Antibody variants against a Nostocales chromosome segregation ATPase

The target is a chromosome segregation ATPase from Nostocales, and the sequence used here may be a single domain of it. Its site spans helices, strands and loops, mixing charged and polar side chains with an aromatic patch.

Target sequence: MQTPESEKTQPQITQSVNGNWYLVSVRAKKRDFFLKYLKLAITQNKLQDLIVAIEIPQASVYEDFVLLNLSNFKAARSELQKIENFQSIERQPLNPEQVSRMLGMV

Starting antibody Fv: VH: QVQLQESGPGLVKPSETLSLTCTVSGFSKKLQFLHWVRQAPGKGLEWLGVILSDGLTRYNTPFTSRLTISVDTSKNQFSLKLSSVTAADTAVYYCARSKPGLPFHWGQGTLVTVSS VL: EIVLTQSPDFQSVTPKEKVTITCRASQSVDKFLHWYQQKPDQSPKLLIKHASTLESGIPSRFSGSGSGTDFTLTINSLEAEDAATYYCQQADSFPKTFGQGTKLEIK

In silico complex, binder last:
Amino acid sequence: MQTPESEKTQPQITQSVNGNWYLVSVRAKKRDFFLKYLKLAITQNKLQDLIVAIEIPQASVYEDFVLLNLSNFKAARSELQKIENFQSIERQPLNPEQVSRMLGMV
Amino acid sequence: QVQLQESGPGLVKPSETLSLTCTVSGFSKKLQFLHWVRQAPGKGLEWLGVILSDGLTRYNTPFTSRLTISVDTSKNQFSLKLSSVTAADTAVYYCARSKPGLPFHWGQGTLVTVSS
Amino acid sequence: EIVLTQSPDFQSVTPKEKVTITCRASQSVDKFLHWYQQKPDQSPKLLIKHASTLESGIPSRFSGSGSGTDFTLTINSLEAEDAATYYCQQADSFPKTFGQGTKLEIK
């Protein structure tokens, strides 16, 4: 799913900042499969309050990465480890400037 | 198969700037974490900092005022500058590459001696 | 900062015996703990990734276990070539940190 909605610079962007943004690495060439299983897991296990938002950087340098907004890192990483093609997640959240750059907003 | 090779002067005078370059064969077009680690003679490994191939840096706290890490993707290189060095900065310096949460792939290491 | 404490600091070991090295983290690092072997004048060599996964090309006498704060590297039948210093490393958070090292010698 392409998500250029963040380019609208509307109040909706501020609504999505309740958690922190994290860089998630997925297995090479498996990002679409990972996203499919992630979205299914969110629905089936009612994780919407834990995994608050998903952003997909479009530049090819980020093709094996996903940005996730998480309300609780420890709980979210535990759930993410159950999802096929998940590789790793850095505990240090991304700062706003990095997020904007990865999503092409600067 | 990725290889990393450190280069730079092996001897640096106190108070000057230590400058090293790491050349990465097979430099990835994808985002990579590019690290510097050092090991003083007879001592353990000390992580200095990282630069992501898109330019973001994170430095270990004791080095934030003296350390600069930079990357030049067009040359497949990243560099370390450590200012105001003392004898305590004598060490083997390693460059390394990783993905988030994954192990380091290490360069060969280069000894830098800080001496008058 | 997450501190990794290894035990023992040093051990002299007879070939063919079992060796156990521990690494304790000051905070949970989940499974993001790696083990490296370092011989004199060489860079570290990866043995075990993510606490328990043996790296390709590493002899099966090496194994790792643990999660959270307590981790173990085991060498089930020590070979003379295993004399080295061993380091654990956490990749959970910045700054990345290493244990102080465990030096193994052959008797």

All structures and outcomes here come from computation, with nothing measured at the bench. Numbering is sequential along each chain. Binder residues are marked VH or VL, and unmarked residues belong to the target. Each round is compared with the working design, the best variant so far, and its replacements are carried forward only if it does better.

1. What follows from replacing L with F at position 56 of VH, in CDR-H2? Result: Computed binding goes up sharply, and VH F56 enters the working design. Both leucine and phenylalanine rest against Q98, in a target helix. The broad, flat ring may cover the glutamine more fully, although the unchanged contact does not explain the size of the gain.

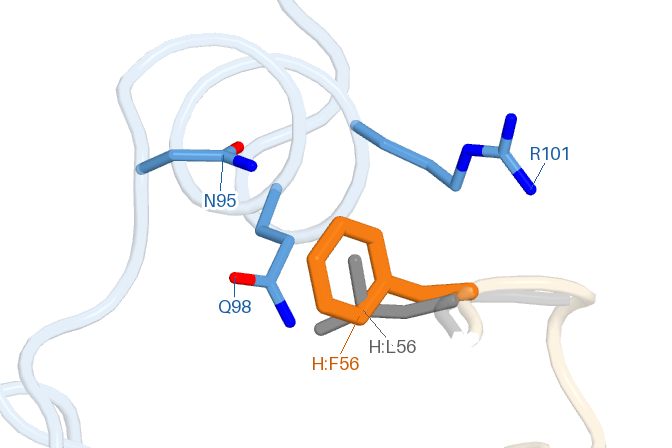
VH L to F at position 56, with the old side chain in gray, the new one in orange and target N95, Q98 and R101 in blue. Throughout, dashed lines are the polar contacts of just the one model drawn; a bond that most other predictions lack is treated as absent in the text.

2. How does P to E at position 100 of VH, in CDR-H3, fare? Result: The variant underperforms in silico. Proline lies against F65 and E90, with a backbone hydrogen bond to S88. Glutamate keeps that bond and touches S25, S88 and E90, but leaves F65. VH F33 also loses L23, and VH D54 loses its backbone hydrogen bond to R101. An acid beside E90 may be unwelcome, and the loop may miss proline's rigidity.

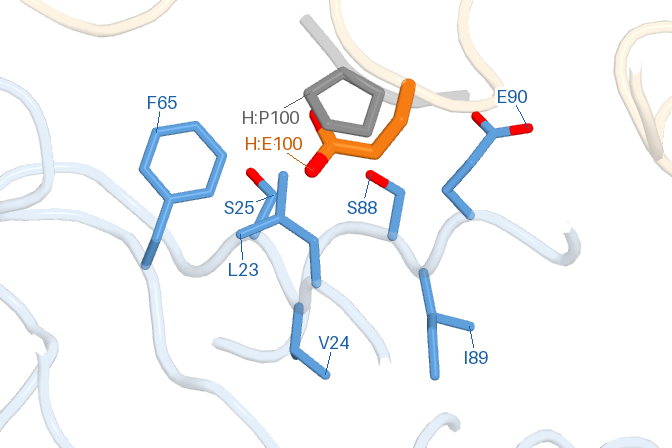
VH P to E at position 100, with target residues including S25, F65, S88 and E90.

3. What about P to K at position 100 of VH? Result: The predicted effect is strongly negative. The variant cannot be placed reliably on the target, so there are no new contacts to compare with proline's. Since both charges do poorly here, charge repulsion alone is an unlikely explanation, and proline's compact, constrained shape may be what matters.

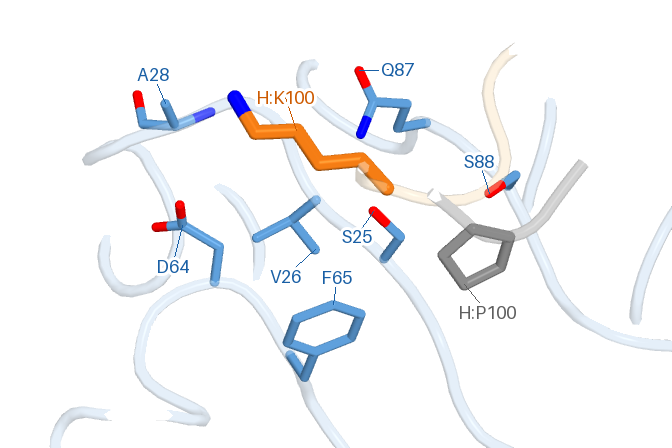
VH P to K at position 100, laid onto the earlier design's pose near target S25, F65, Q87 and S88.

4. What does K to R at position 96 of VL, in CDR-L3, do? Result: It is predicted to boost binding and is carried forward. Arginine preserves lysine's salt bridge with E90, while nearby VL F94 stops touching that glutamate. The flat guanidinium group may meet the carboxylate with better reach or geometry than lysine's amine.

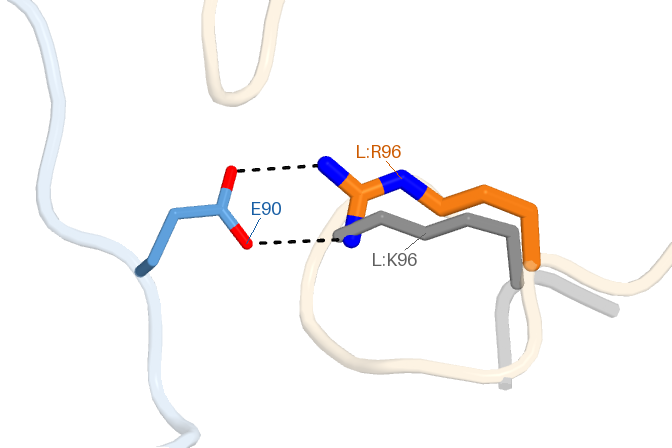
VL K to R at position 96, with target E90.

5. What happens when G to P at position 101 of VH accompanies F to L at position 32 of VL? Result: The modelled interface improves, and both replacements join the working design. In CDR-H3, glycine's backbone hydrogen bond to E90 gives way to proline nestling against Q87 and S88. In CDR-L1, phenylalanine leans on R77 and S88, whereas leucine only grazes R77. VH R58 gains a hydrogen bond to the P93 backbone, while VH P100 loses packing against S25 and F65, and VH L102 against Q87. Proline may stiffen the loop usefully, but neither replacement can be credited separately.

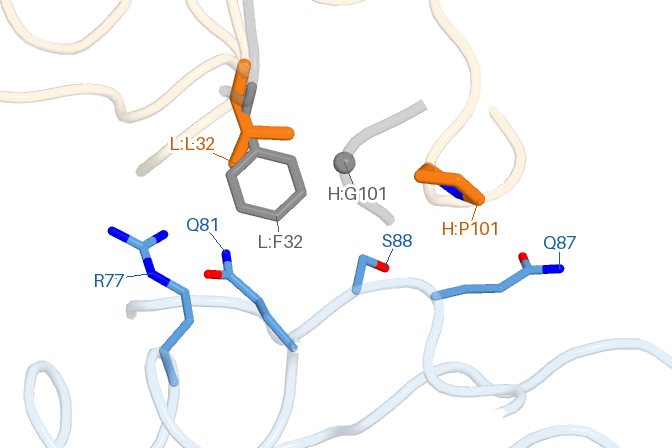
VH G to P at position 101 and VL F to L at position 32, with target R77, Q81, Q87 and S88.

6. How do D to Y at position 30 and R to H at position 96, both in VL, perform together? Result: Computed binding goes down steeply. In CDR-L1, aspartate's hydrogen bond to Q81 becomes a packing contact from tyrosine. In CDR-L3, histidine gives up the E90 salt bridge and finds no stable partner. The missing charge pair is a plausible cause, though this round cannot separate the two effects.

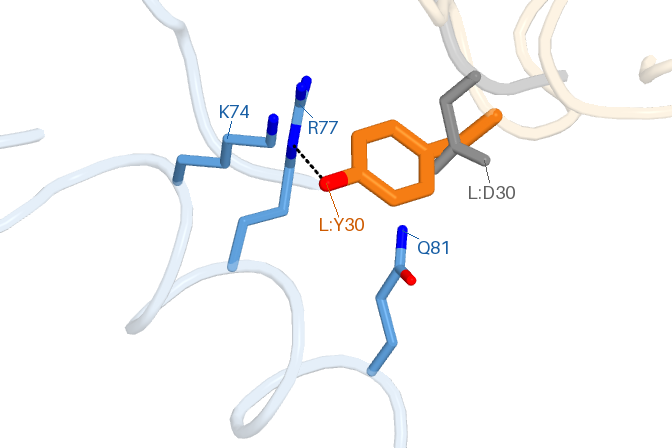
VL D to Y at position 30, with target K74, R77 and Q81.

7. What is the effect of F to Y at position 94 of VL, in CDR-L3? Result: This replacement is predicted to diminish binding. Tyrosine retains the backbone hydrogen bond to Q92 but loses phenylalanine's packing against it, while VL D92 gains packing with R91. The added hydroxyl may shift the ring away from a comfortable seat.

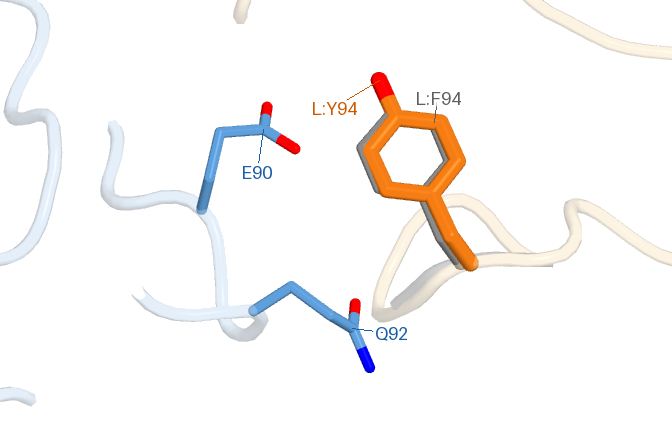
VL F to Y at position 94, with target E90 and Q92.

8. How does the design respond to L to I at position 31 of VH, in CDR-H1? Result: The modelled interface deteriorates severely. Both residues form a backbone-to-backbone hydrogen bond with V61 and sit against the aromatic Y62 and F65, and isoleucine also presses on V61. These contacts do not explain the loss. Branching next to the backbone might strain the loop or its fit.

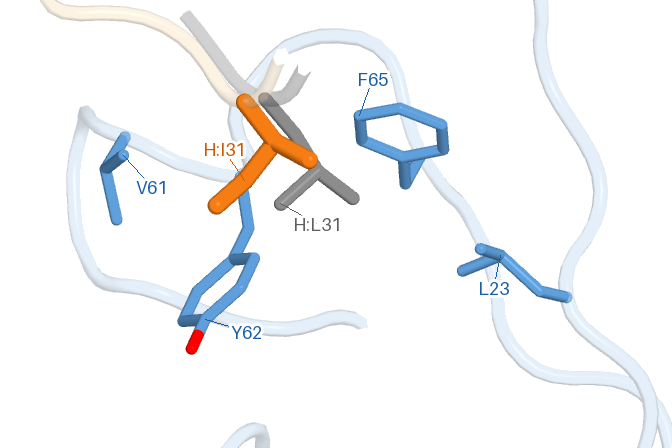
VH L to I at position 31, with target L23, V61, Y62 and F65.

9. What comes of F to W at position 94 of VL? Result: Computed binding holds about level, so phenylalanine stays. Tryptophan keeps both the packing and the backbone hydrogen bond with Q92, and adds a hydrogen bond to E90. VL D92 gains packing with R91, but VL S93 loses it and VH R58 comes away from Q92. The larger ring's gains and costs may cancel.

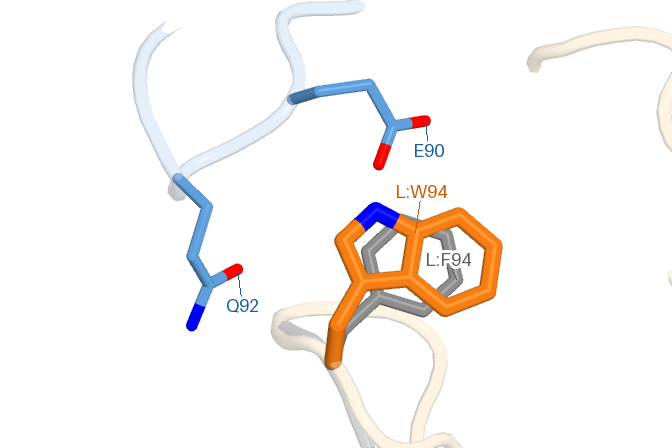
VL F to W at position 94, with target E90 and Q92.

10. How does S to E at position 93 of VL, in CDR-L3, compare? Result: The predicted effect is roughly neutral, and serine remains. Either side chain lies against R91, and VL D92 adds packing there in the variant. Despite their opposite charges, the new glutamate and R91 form no salt bridge.

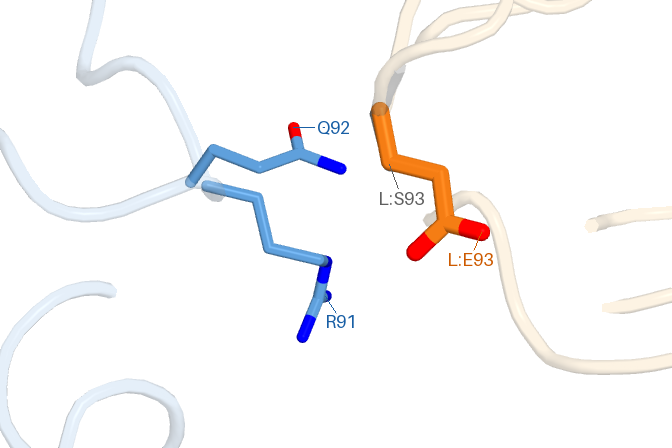
VL S to E at position 93, with target R91 and Q92.

11. What does R to H at position 96 of VL do on its own? Result: It underperforms in silico by a wide margin. The E90 salt bridge disappears, and histidine makes no lasting contact. VL F94 loses its backbone hydrogen bond to Q92, while VL D30 trades its Q81 hydrogen bond for a salt bridge with R77. Histidine, shorter and mostly uncharged at neutral pH, probably cannot serve E90 as lysine and arginine do. This replacement is enough to produce a loss like that of round 6, leaving the effect of VL Y30 unresolved.

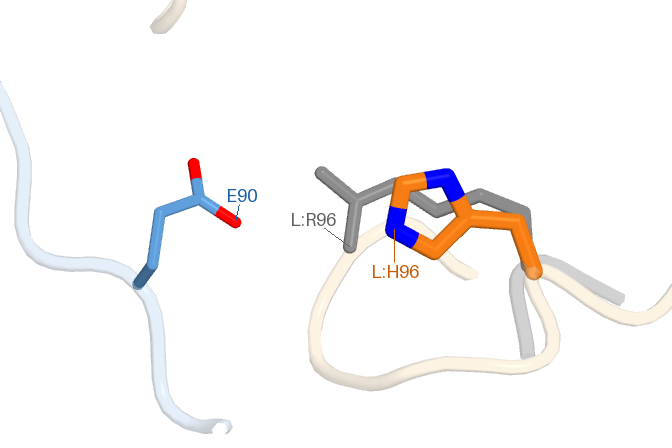
VL R to H at position 96, with target E90.

12. What follows from pairing P to G at position 100 with P to N at position 101, both in VH? Result: Computed binding goes down. Position 100 only skims the target with either residue. At position 101, proline's packing against Q87 and S88 is exchanged for a hydrogen bond to the I89 backbone and a backbone hydrogen bond to E90. Further hydrogen bonds link VH K99 to Q87 and the V26 backbone, and VH D54 to R101. Removing both prolines may loosen CDR-H3 at a cost these bonds cannot repay.

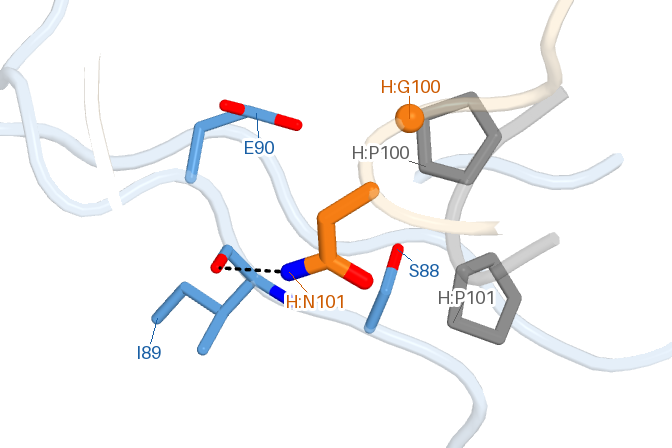
VH P to G at position 100 and P to N at position 101, with the old binder laid onto the new pose near target S88, I89 and E90.

13. What happens with T to E at position 53 of VL, in CDR-L2? Result: Predicted binding is essentially unchanged, and threonine stays. Neither residue engages the target consistently, so the added charge probably faces solvent.

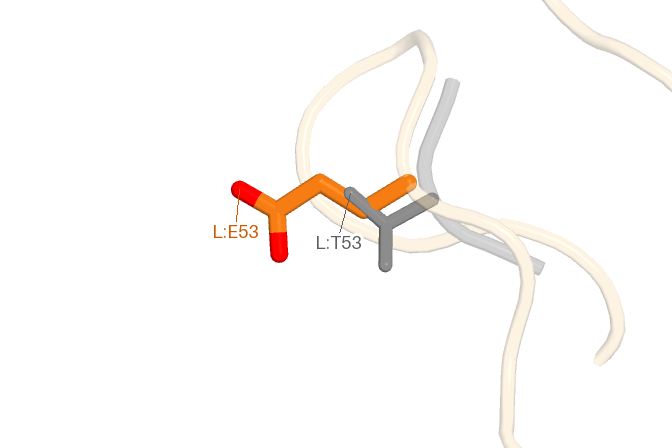
VL T to E at position 53, with no target residue near enough to be drawn.

14. How does L to V at position 31 of VH fare? Result: It is predicted to diminish binding greatly. Valine keeps the backbone bond with V61 and the contacts with Y62 and F65, and adds packing against V61, so the contacts again offer no explanation. Valine and isoleucine both branch at the beta carbon, suggesting that this position suits leucine's more distant branch.

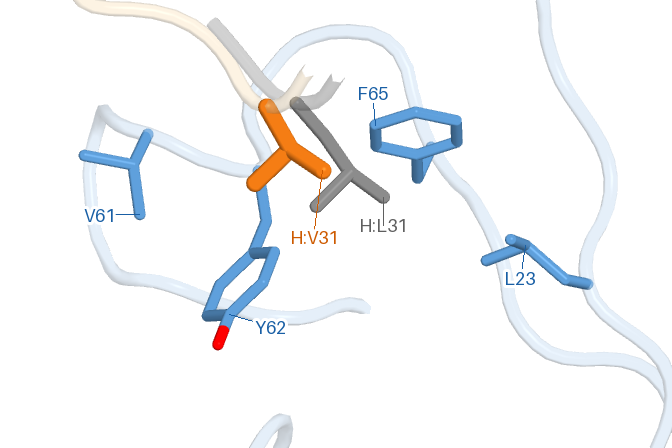
VH L to V at position 31, with target L23, V61, Y62 and F65.

15. What is the effect of F to R at position 94 of VL? Result: The modelled interface deteriorates markedly. Arginine forms a salt bridge with E90 but gives up both the packing and the backbone hydrogen bond with Q92. VH F33 also parts from E90, and VH R58 loses its bond to the P93 backbone. With VL R96 already pairing with E90, another positive charge may add little while unsettling its neighbours.

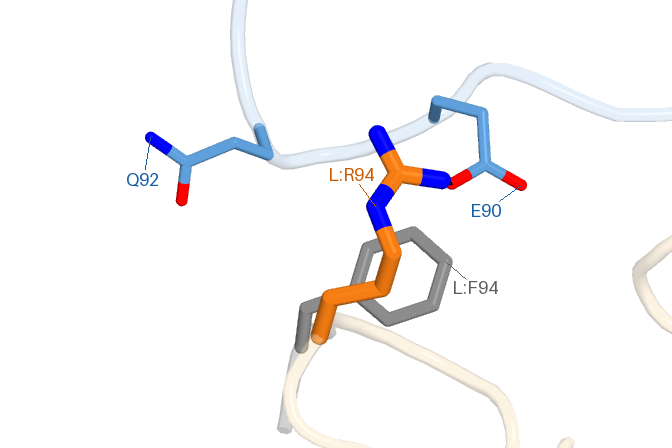
VL F to R at position 94, with target E90 and Q92.

16. What does S to Q at position 28 of VL, in CDR-L1, do? Result: The variant roughly ties with the working design in silico and is set aside. Serine brushes R91, and the longer glutamine brushes both R77 and R91. Such glancing contacts probably contribute little.

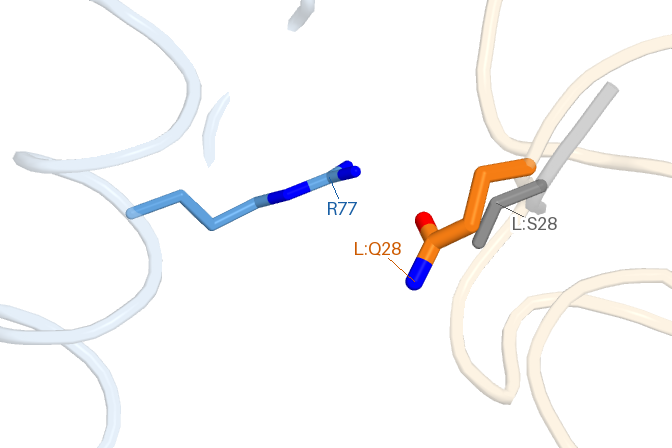
VL S to Q at position 28, with target R77.

17. How do F to M at position 33 of VH and F to I at position 94 of VL perform together? Result: The predicted effect is negative. In CDR-H1, phenylalanine rests on E90, which methionine hardly reaches. In CDR-L3, the packing and backbone bond with Q92 dwindle to faint contact with E90 and Q92, and VL S93 comes away from R91. Flat rings may fit this stretch better than aliphatic chains, but each replacement's share of the loss is unknown.

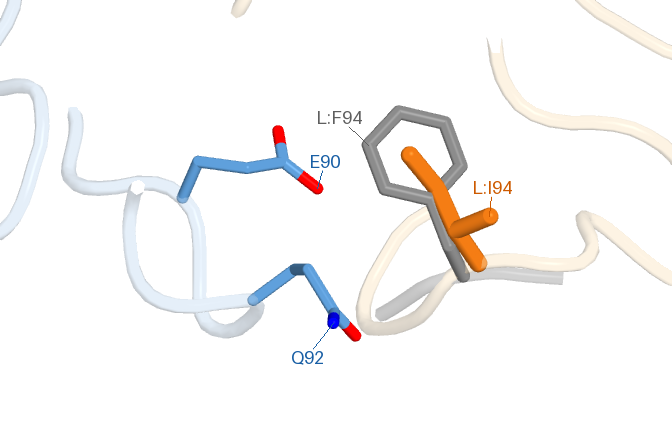
VL F to I at position 94, with target E90 and Q92.

The best design overall is the working design from round 5. In VH it carries L to F at position 56 and G to P at position 101, and in VL it carries F to L at position 32 and K to R at position 96. It far outperforms the start in silico, and its interface is predicted with confidence.

Final design: VH: QVQLQESGPGLVKPSETLSLTCTVSGFSKKLQFLHWVRQAPGKGLEWLGVILSDGFTRYNTPFTSRLTISVDTSKNQFSLKLSSVTAADTAVYYCARSKPPLPFHWGQGTLVTVSS VL: EIVLTQSPDFQSVTPKEKVTITCRASQSVDKLLHWYQQKPDQSPKLLIKHASTLESGIPSRFSGSGSGTDFTLTINSLEAEDAATYYCQQADSFPRTFGQGTKLEIK

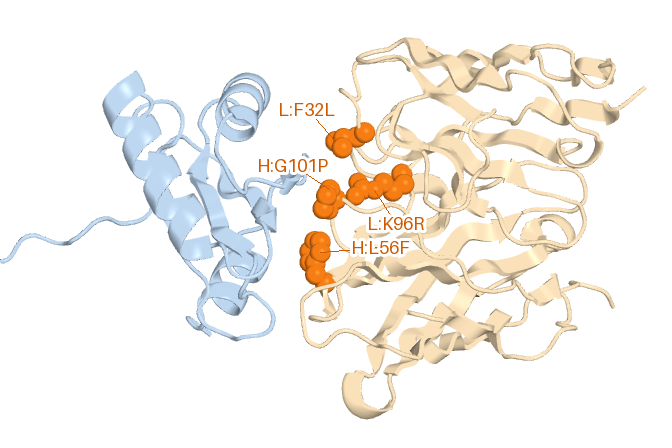
The final complex, with the target in pale blue, the binder in pale orange and the side chains that differ from the start as orange spheres.

The predictions favor a binder that matches the charges of the target's E90 to P93 loop. VL position 96 calls for a long, positive side chain facing E90, with arginine ahead of lysine. VL position 94 does best with a ring that stays against Q92, either phenylalanine or tryptophan. Elsewhere, they favor leucine at VH position 31 against Y62 and F65, phenylalanine at VH position 56 against Q98, and proline at VH position 100. VH P101, against Q87 and S88, is favored in combination with VL L32.

The modelled interface also rests on salt bridges from VH K30 to E63 and D64 and from VL D92 to R77 and R91. Hydrogen bonds join VH D54 to Y62, VH R58 to the P93 backbone and VL D30 to Q81, and VH F33 lies against E90. None of these positions is varied alone, so their preferences are less certain.

The replacements tried at VL positions 28, 53 and 93 make little predicted difference. The predictions argue against histidine at VL position 96, tyrosine or arginine at VL position 94, isoleucine or valine at VH position 31, glutamate or lysine at VH position 100, and exchanging the adjacent CDR-H3 prolines for glycine and asparagine. On this target, they favor preserving a close fit over adding polar bonds at its expense.